# Mutational analysis of a minibinder against a DUF218 domain-containing protein

Target, a DUF218 domain-containing protein from Caulobacteraceae: MPNRLIVILGAAVRPDGRASPALIRRIDGGFRLAMAHPESLVFCSGGVGRYGPSEASIMAERLLAMGLAPERLVLDEASLDTLQTVVAAARFIRAEGLPGAIVCTDSYHTPRTRLCFAALGFSSLDGSVKAGPRHMGWPAWLRMRLREAPAIPYDGVLALTKRAGL

Starting design, an 82-residue helical minibinder: SPADESVAILRELERLVGKPGEEKRINQLFVELRAARKKNLSQSTFQVAMMYFRTIKFYNIVENYEMARRDVKKLIAFLRAA

The predicted pose of the binder on its target:
């Protein structure tokens, strides 16, 4: 039976090229999902942000060091935002005949990501990692929640405009 | 050599990237590489080669042919060094 695609969304890379704490949380969460779903492919998504190397390559390196079999990996080093990741993953899901995605990102970001999948007509499950006030501090957490509020309807509408081109 | 046979499959793959209607042939090249090379590569080299191939297939699906061709060149270099 085909398994869902585990989609790990990128986060900041530090100036020294190491993963940020947010990126580490997402990678480690993705590894736990991969162990729980042994037949699922792991889609590492994220290009080069402010600092290289690409977020996807850093994900792959850490997942491999943790013992994930290389043949389970798909690297998307091209996507630079949530919608680009979701569109790329959706096209891969369709082409491979997979039932949908498991979304691996911080919990505050998951609603926007899942809305994008839904707007494209794709099923997704919540595979998020905790990113609450205790993990990132109240000011940072509130800023992320406030940023998400307007981005959700914007990305939802934009995803609908891309649905026909899938 | 076994690496040279893999390079021939990969050069065909490089030729087919970006050509409409070649998805079935690309999938067949994946099957051929997997079958022909499992006996001829170490397990770790084989698994890394399959990671590259799956990623190349992804880039072709999303029509990012620049990245697909980049990764074909990386895989060829990887197999020649292995």

The site centered on a target strand running from Leu73 to Asp76, with Phe43 on another strand. Target Pro70 and Glu71 lay at one end, and a loop carrying Glu77 and Ala78 at the other. Alongside ran a target helix presenting Ala88, Arg91, Phe92, Ala95 and Glu96. The binder met this surface mainly through helix 3.

Binding was never measured: every structure and outcome described here came from computational prediction. Each mutant was built on the best design so far and compared with it. All mutations were in the binder.

## Helix 3 and the supporting scaffold

F58I replaced a helix 3 phenylalanine that packed against target Phe43, Val74, Asp76, Ala88 and Phe92. Relative to the starting design, it sharply lowered predicted affinity. Ile58 no longer reached target Asp76 or Ala88. Binder Tyr59 also lost its hydrogen bond to the target Leu75 backbone, and binder Ile61 left target Ala95. A shorter, branched side chain probably could not fill the space occupied by the flat ring.

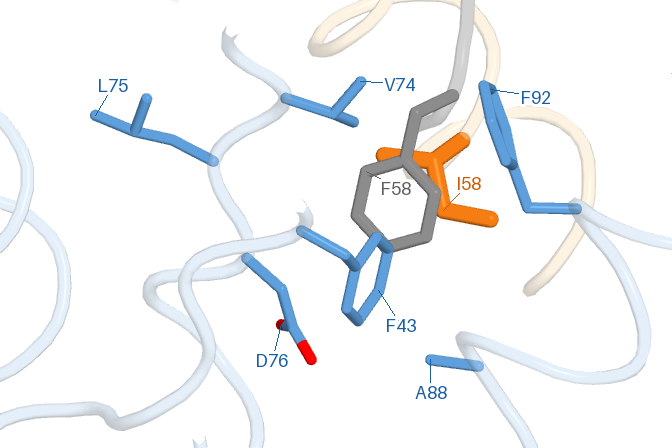
F58I near target Phe43, Val74, Leu75, Asp76, Ala88 and Phe92, with the old side chain in gray, the new one in orange and target residues in blue. Throughout, dashed lines are the polar contacts of just the one model drawn; a bond that most other predictions lack is treated as absent in the text.

V7I changed a helix 1 valine that had no stable contact with the target. The predicted effect on binding was favorable, and the mutation was carried forward. Ile7 stayed clear of the target too, so contacts did not explain the gain. The extra methylene may have altered packing within the binder.

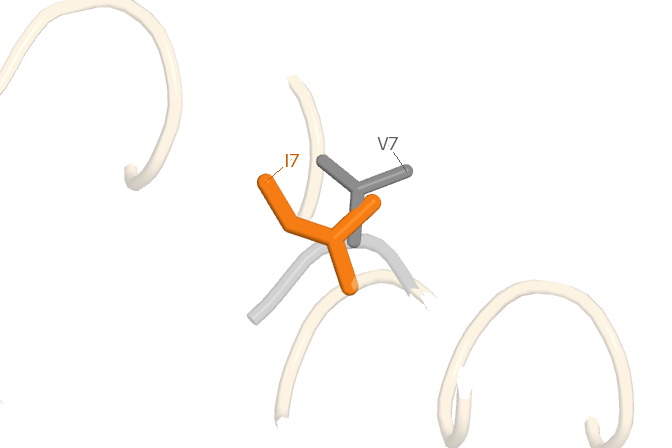
V7I, with no target residue close enough to be drawn.

## The edges near target Glu71 and Glu77

Q47I + R70T altered both ends of the interface. Binder Gln47, in helix 3, lay against target Pro70 and Glu71 and shared a backbone-to-backbone hydrogen bond with Glu71. Binder Arg70, in helix 4, formed a salt bridge with target Glu77. Next to the best design so far, the mutant was predicted to bind far worse. Ile47 kept the packing without the hydrogen bond, Thr70 made no lasting contact, and binder Val48 came away from target Pro70. The lost salt bridge was a plausible cause, although neither mutation was tested alone.

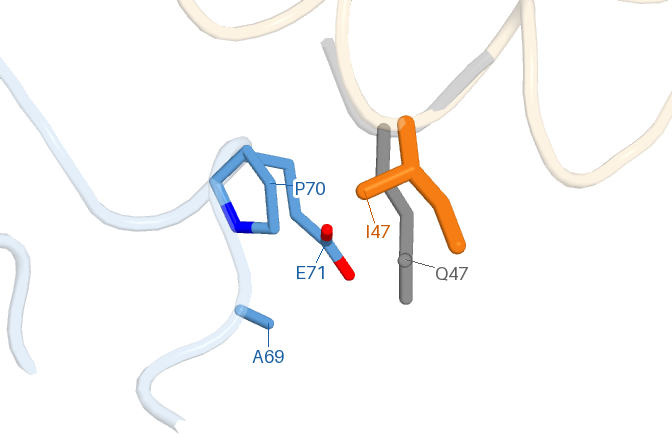
Q47I near target Ala69, Pro70 and Glu71.

Q47Y + N64W put aromatic residues in place of binder Gln47, beside target Pro70 and Glu71, and binder Asn64, a loop residue that grazed target Ala78. In the model, this looked like a step backward. Tyr47 retained the packing but not the backbone hydrogen bond, while Trp64 spread over target Asp76, Ala78 and Ala88. The added contact thus brought no net benefit. Covering the aspartate with a large ring may have carried a desolvation cost, but either mutation could have been responsible.

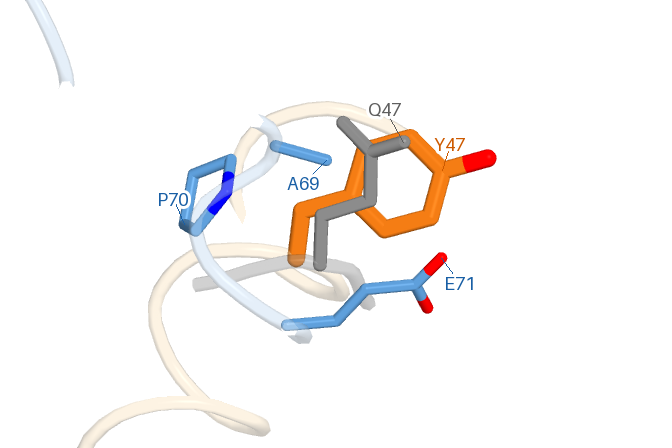
Q47Y near target Ala69, Pro70 and Glu71.

F46Y + M51F changed two helix 3 residues: Phe46, which only brushed target Glu71, and Met51, which rested on target Pro70, Leu73 and Leu75. The modelled interface was about as good as that of the best design so far, and the pair was not kept. Both new residues reproduced the old contacts. The nonpolar patch under binder position 51 apparently accepted a phenyl ring as well as a flexible methionine.

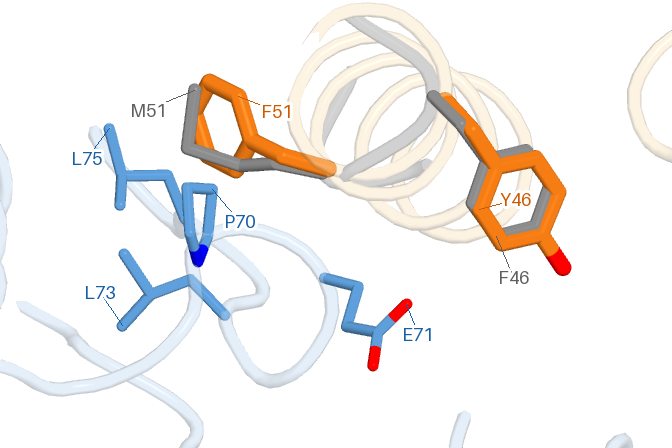
F46Y + M51F near target Pro70, Glu71, Leu73 and Leu75.

## Helix 2 and the flanks of helix 3

K39R exchanged a helix 2 lysine that did not consistently reach the target. The mutant was predicted to perform on par with the best design so far and was set aside. Arg39 also remained outside the interface, and with its charge preserved, little change would be expected.

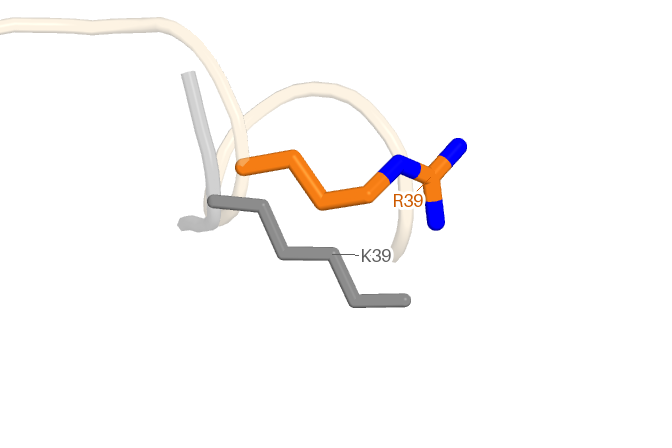
K39R, with no target residue close enough to be drawn.

F46W + K57D replaced binder Phe46, at the fringe of target Glu71, and binder Lys57, the helix 3 salt-bridge partner of target Glu96. Predicted affinity stayed near baseline, and neither mutation was retained. Trp46 packed against target Glu71, and binder Gln47 gained a hydrogen bond to that residue, while Asp57 placed a negative charge near target Glu96. Either the original salt bridge contributed little, or the new contacts offset the charge reversal.

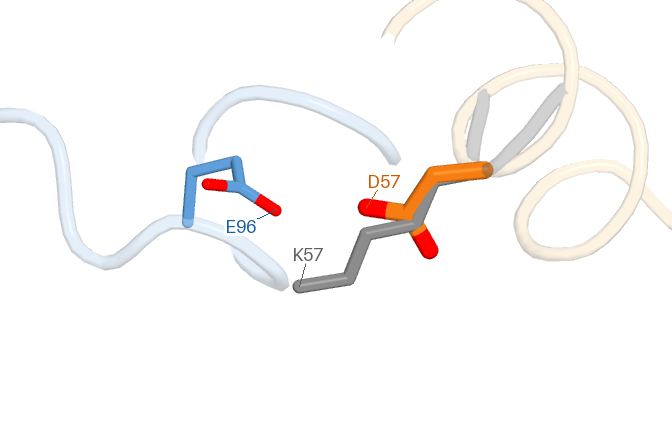
K57D near target Glu96.

## Along the target strand

M51R + R70P removed the binder methionine covering target Pro70, Leu73 and Leu75, together with the arginine paired with target Glu77. The computed effect on binding was unfavorable. Arg51 touched target Pro70 and Leu73 but not Leu75, and Pro70 of the binder had no stable partner on the target. A charge on a nonpolar patch, a missing salt bridge and a proline within helix 4 could each have contributed.

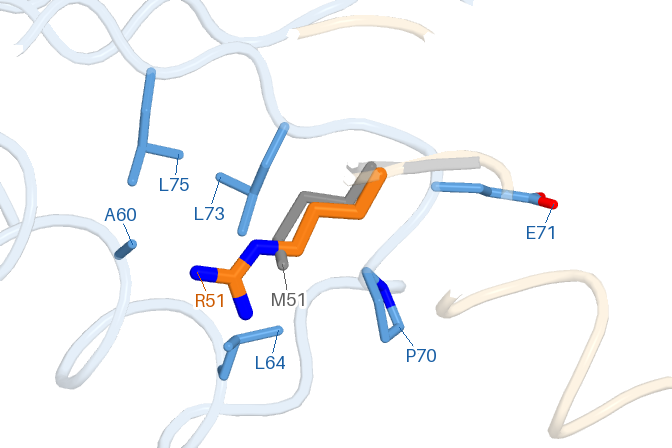
M51R near target Ala60, Leu64, Pro70, Glu71, Leu73 and Leu75.

R54I changed a helix 3 arginine that lay across target Leu41 and Val74 and hydrogen-bonded to the target Glu71 backbone. The mutant was predicted to bind much worse than the best design so far. It could not be placed on the target with confidence, so its contacts were unknown. An isoleucine side chain cannot donate hydrogen bonds and may have left exposed target backbone without a partner.

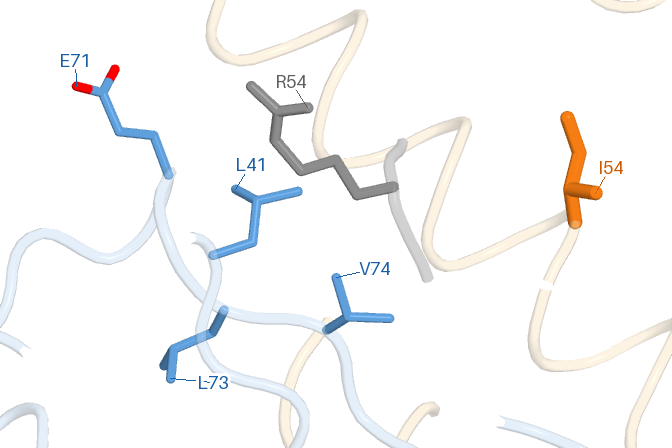
R54I, laid onto the earlier design's pose, near target Leu41, Glu71, Leu73 and Val74.

Q47R revisited the binder glutamine that adjoined target Pro70 and Glu71. In the prediction it made little difference, and it was not adopted. Arg47 kept the packing and formed a salt bridge with target Glu71, while the backbone hydrogen bond was no longer seen. An ion pair at the rim competes with water, which may explain the lack of gain. The result also suggested that losing this hydrogen bond did not by itself account for the earlier Gln47 mutants.

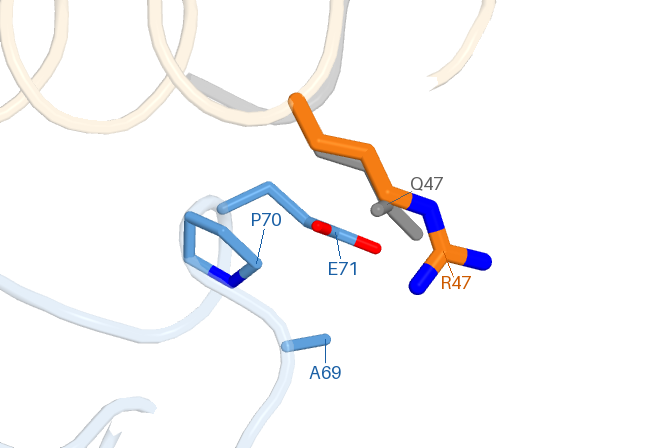
Q47R near target Ala69, Pro70 and Glu71.

## The scaffold and the face toward the target helix

I26V shortened a helix 2 isoleucine with no persistent target contact. The modelled interface was better than that of the best design so far, and the mutation was carried forward alongside V7I. Val26 did not engage the target either, leaving the gain unexplained by contacts. A small adjustment in how the binder's helices fitted together was one possibility.

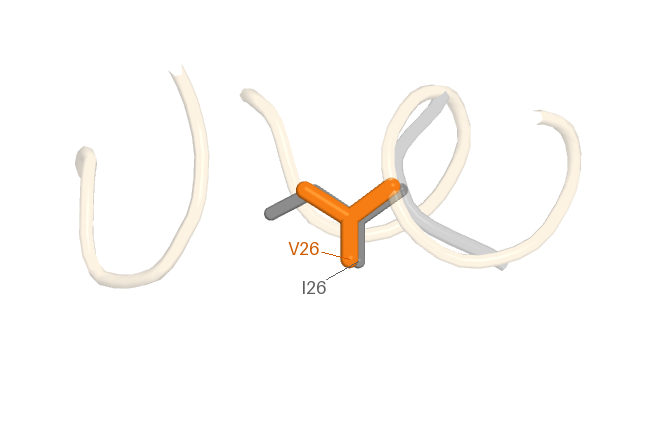
I26V, with no target residue close enough to be drawn.

V62A trimmed a helix 3 valine that packed against target Ala88 and Arg91. Its predicted performance matched that of the best design so far, and valine was retained. Ala62 only skimmed target Arg91, and binder Ile61 lost its backbone hydrogen bond to that arginine. These contacts therefore appeared to be dispensable.

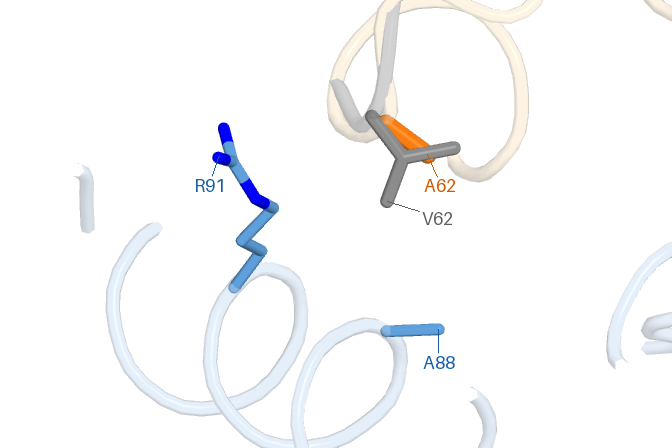
V62A near target Ala88 and Arg91.

F58I was then tested in the V7I + I26V background, where binder Phe58 still contacted target Phe43, Val74, Asp76, Ala88 and Phe92. Predicted affinity fell far below baseline. Ile58 touched only target Phe92. Binder Tyr59 gained packing on target Asp76 but again lost its hydrogen bond to the Leu75 backbone. Binder Met51 and Ile61 separated from target Pro70 and Phe92, respectively. Disruption in both backgrounds suggested that the ring helped seat the whole helix.

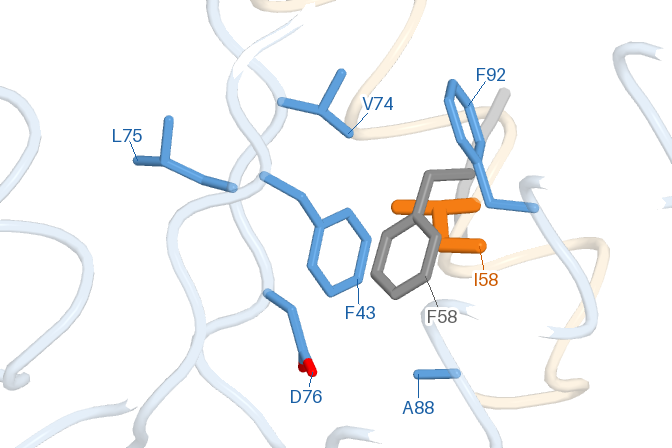
F58I near target Phe43, Val74, Leu75, Asp76, Ala88 and Phe92.

## The nonpolar patch and the acidic rim

M51Y + R70I replaced binder Met51, over target Pro70, Leu73 and Leu75, and binder Arg70, opposite target Glu77. The predicted effect was strongly unfavorable. Tyr51 preserved the methionine's contacts, but Ile70 did not hold on to the target, and binder Met67 lost a contact with target Glu77. Because a phenyl ring had been tolerated at position 51, the missing arginine was the likelier cause, although a penalty from the tyrosine hydroxyl could not be excluded.

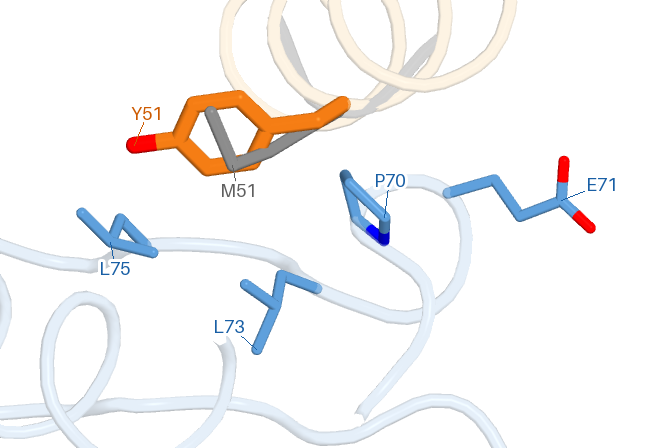
M51Y near target Pro70, Glu71, Leu73 and Leu75.

F46H changed the binder phenylalanine that lightly touched target Glu71. The mutant was predicted to bind about as well as the best design so far and was not kept. His46 was equally marginal, and binder Met67 no longer packed on target Glu77. Together with the tyrosine and tryptophan mutants, this suggested that the choice of ring at position 46 mattered little.

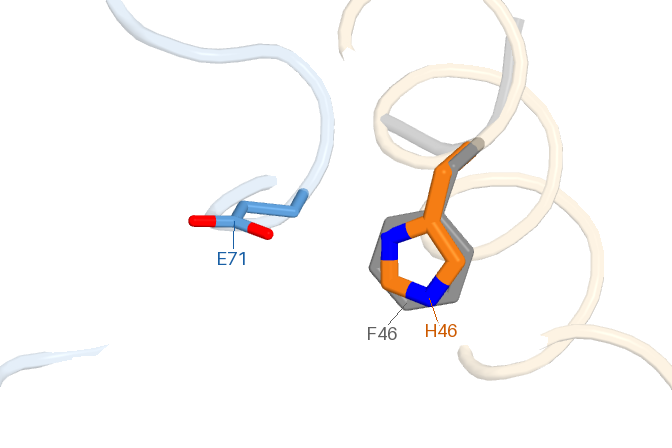
F46H near target Glu71.

K57R substituted the binder lysine that paired with target Glu96. In the model, it looked like neither a gain nor a loss, and lysine stayed. Arg57 formed the same salt bridge, so the two positive residues appeared interchangeable here.

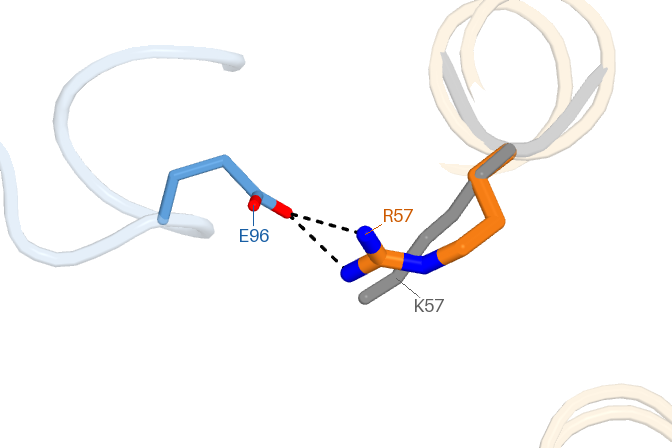
K57R near target Glu96.

## The strand edge and the adjoining loop

R37M + R54N replaced binder Arg37, in helix 2 and without regular target contact, and binder Arg54, which packed on target Leu41 and Val74 and bonded to the Glu71 backbone. The modelled interface improved on that of the best design so far, and both mutations were carried forward. Met37 remained off the target. Asn54 gave up the packing but hydrogen-bonded to the backbone of both target Glu71 and Leu73, while binder Met67 lost contact with target Glu77. An amide can donate and accept hydrogen bonds, which suits a strand edge. Taken with R54I, this suggested that backbone bonding mattered more here than nonpolar packing, although R37M may have shared in the gain.

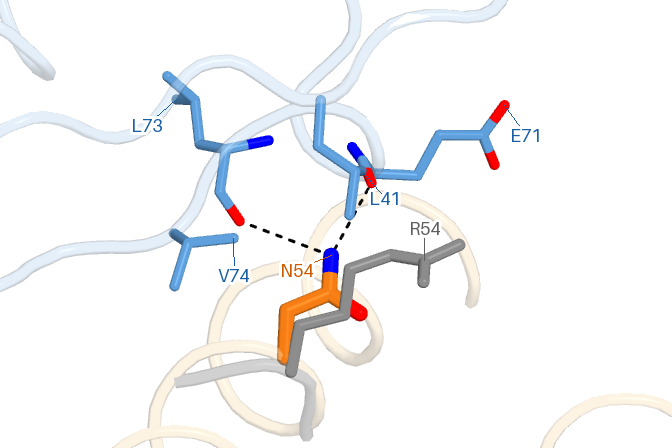
R54N near target Leu41, Glu71, Leu73 and Val74.

N64L changed the binder loop asparagine at the margin of target Ala78. The mutant was predicted to perform much like the best design so far and was not adopted. Leu64 made similarly slight contact. Binder Met67 returned to target Glu77, and binder Asp71 was no longer close to that like charge. Leucine probably buried too little surface to matter.

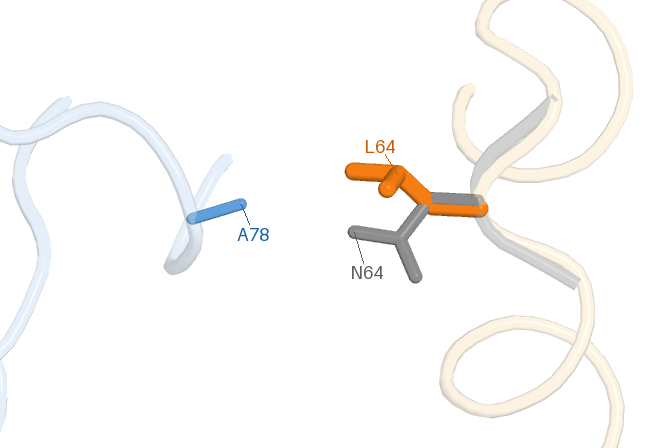
N64L near target Ala78.

## What the predictions favored at this site

The best design overall carried V7I + I26V + R37M + R54N. It was predicted to bind far better than the starting design, with a confidently modelled interface.

Final design: SPADESIAILRELERLVGKPGEEKRVNQLFVELRAAMKKNLSQSTFQVAMMYFNTIKFYNIVENYEMARRDVKKLIAFLRAA

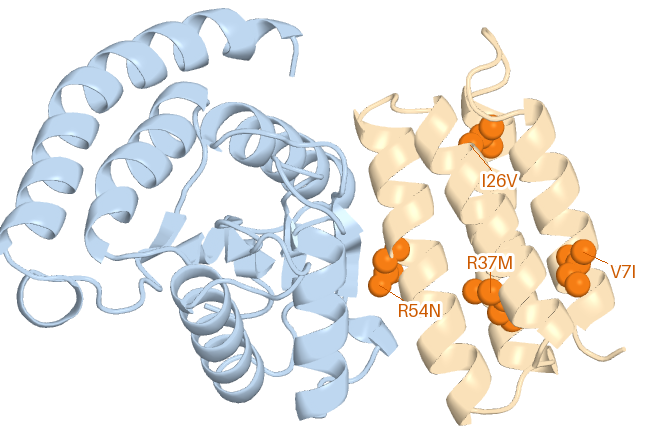
The final complex, with the target in pale blue, the binder in pale orange and side chains that differ from the start as orange spheres.

The predictions favored a helix laid along the target strand and anchored by an aromatic ring at binder position 58, among target Phe43, Val74, Ala88 and Phe92. At position 54 they favored a side chain able to hydrogen-bond to the target backbone, with asparagine in the best design. Binder Thr55 and Tyr59 continued this bonding along target Leu75 and Glu77, and binder Ile61 packed on the target helix, though none of these was mutated. Methionine or phenylalanine at position 51 suited the patch of target Pro70, Leu73 and Leu75.

The results also favored keeping binder Arg70 opposite target Glu77. Every mutant lacking it had weaker predicted binding, although each carried a second mutation. Isoleucine at position 54 or 58 was the clearest choice to avoid, and extra bulk or ion pairs at the rim brought no predicted benefit. Binder positions 46, 57 and 62 tolerated the changes tried. Small aliphatic changes at positions 7 and 26 improved predicted binding without touching the target, so the scaffold behind the interface also merited attention.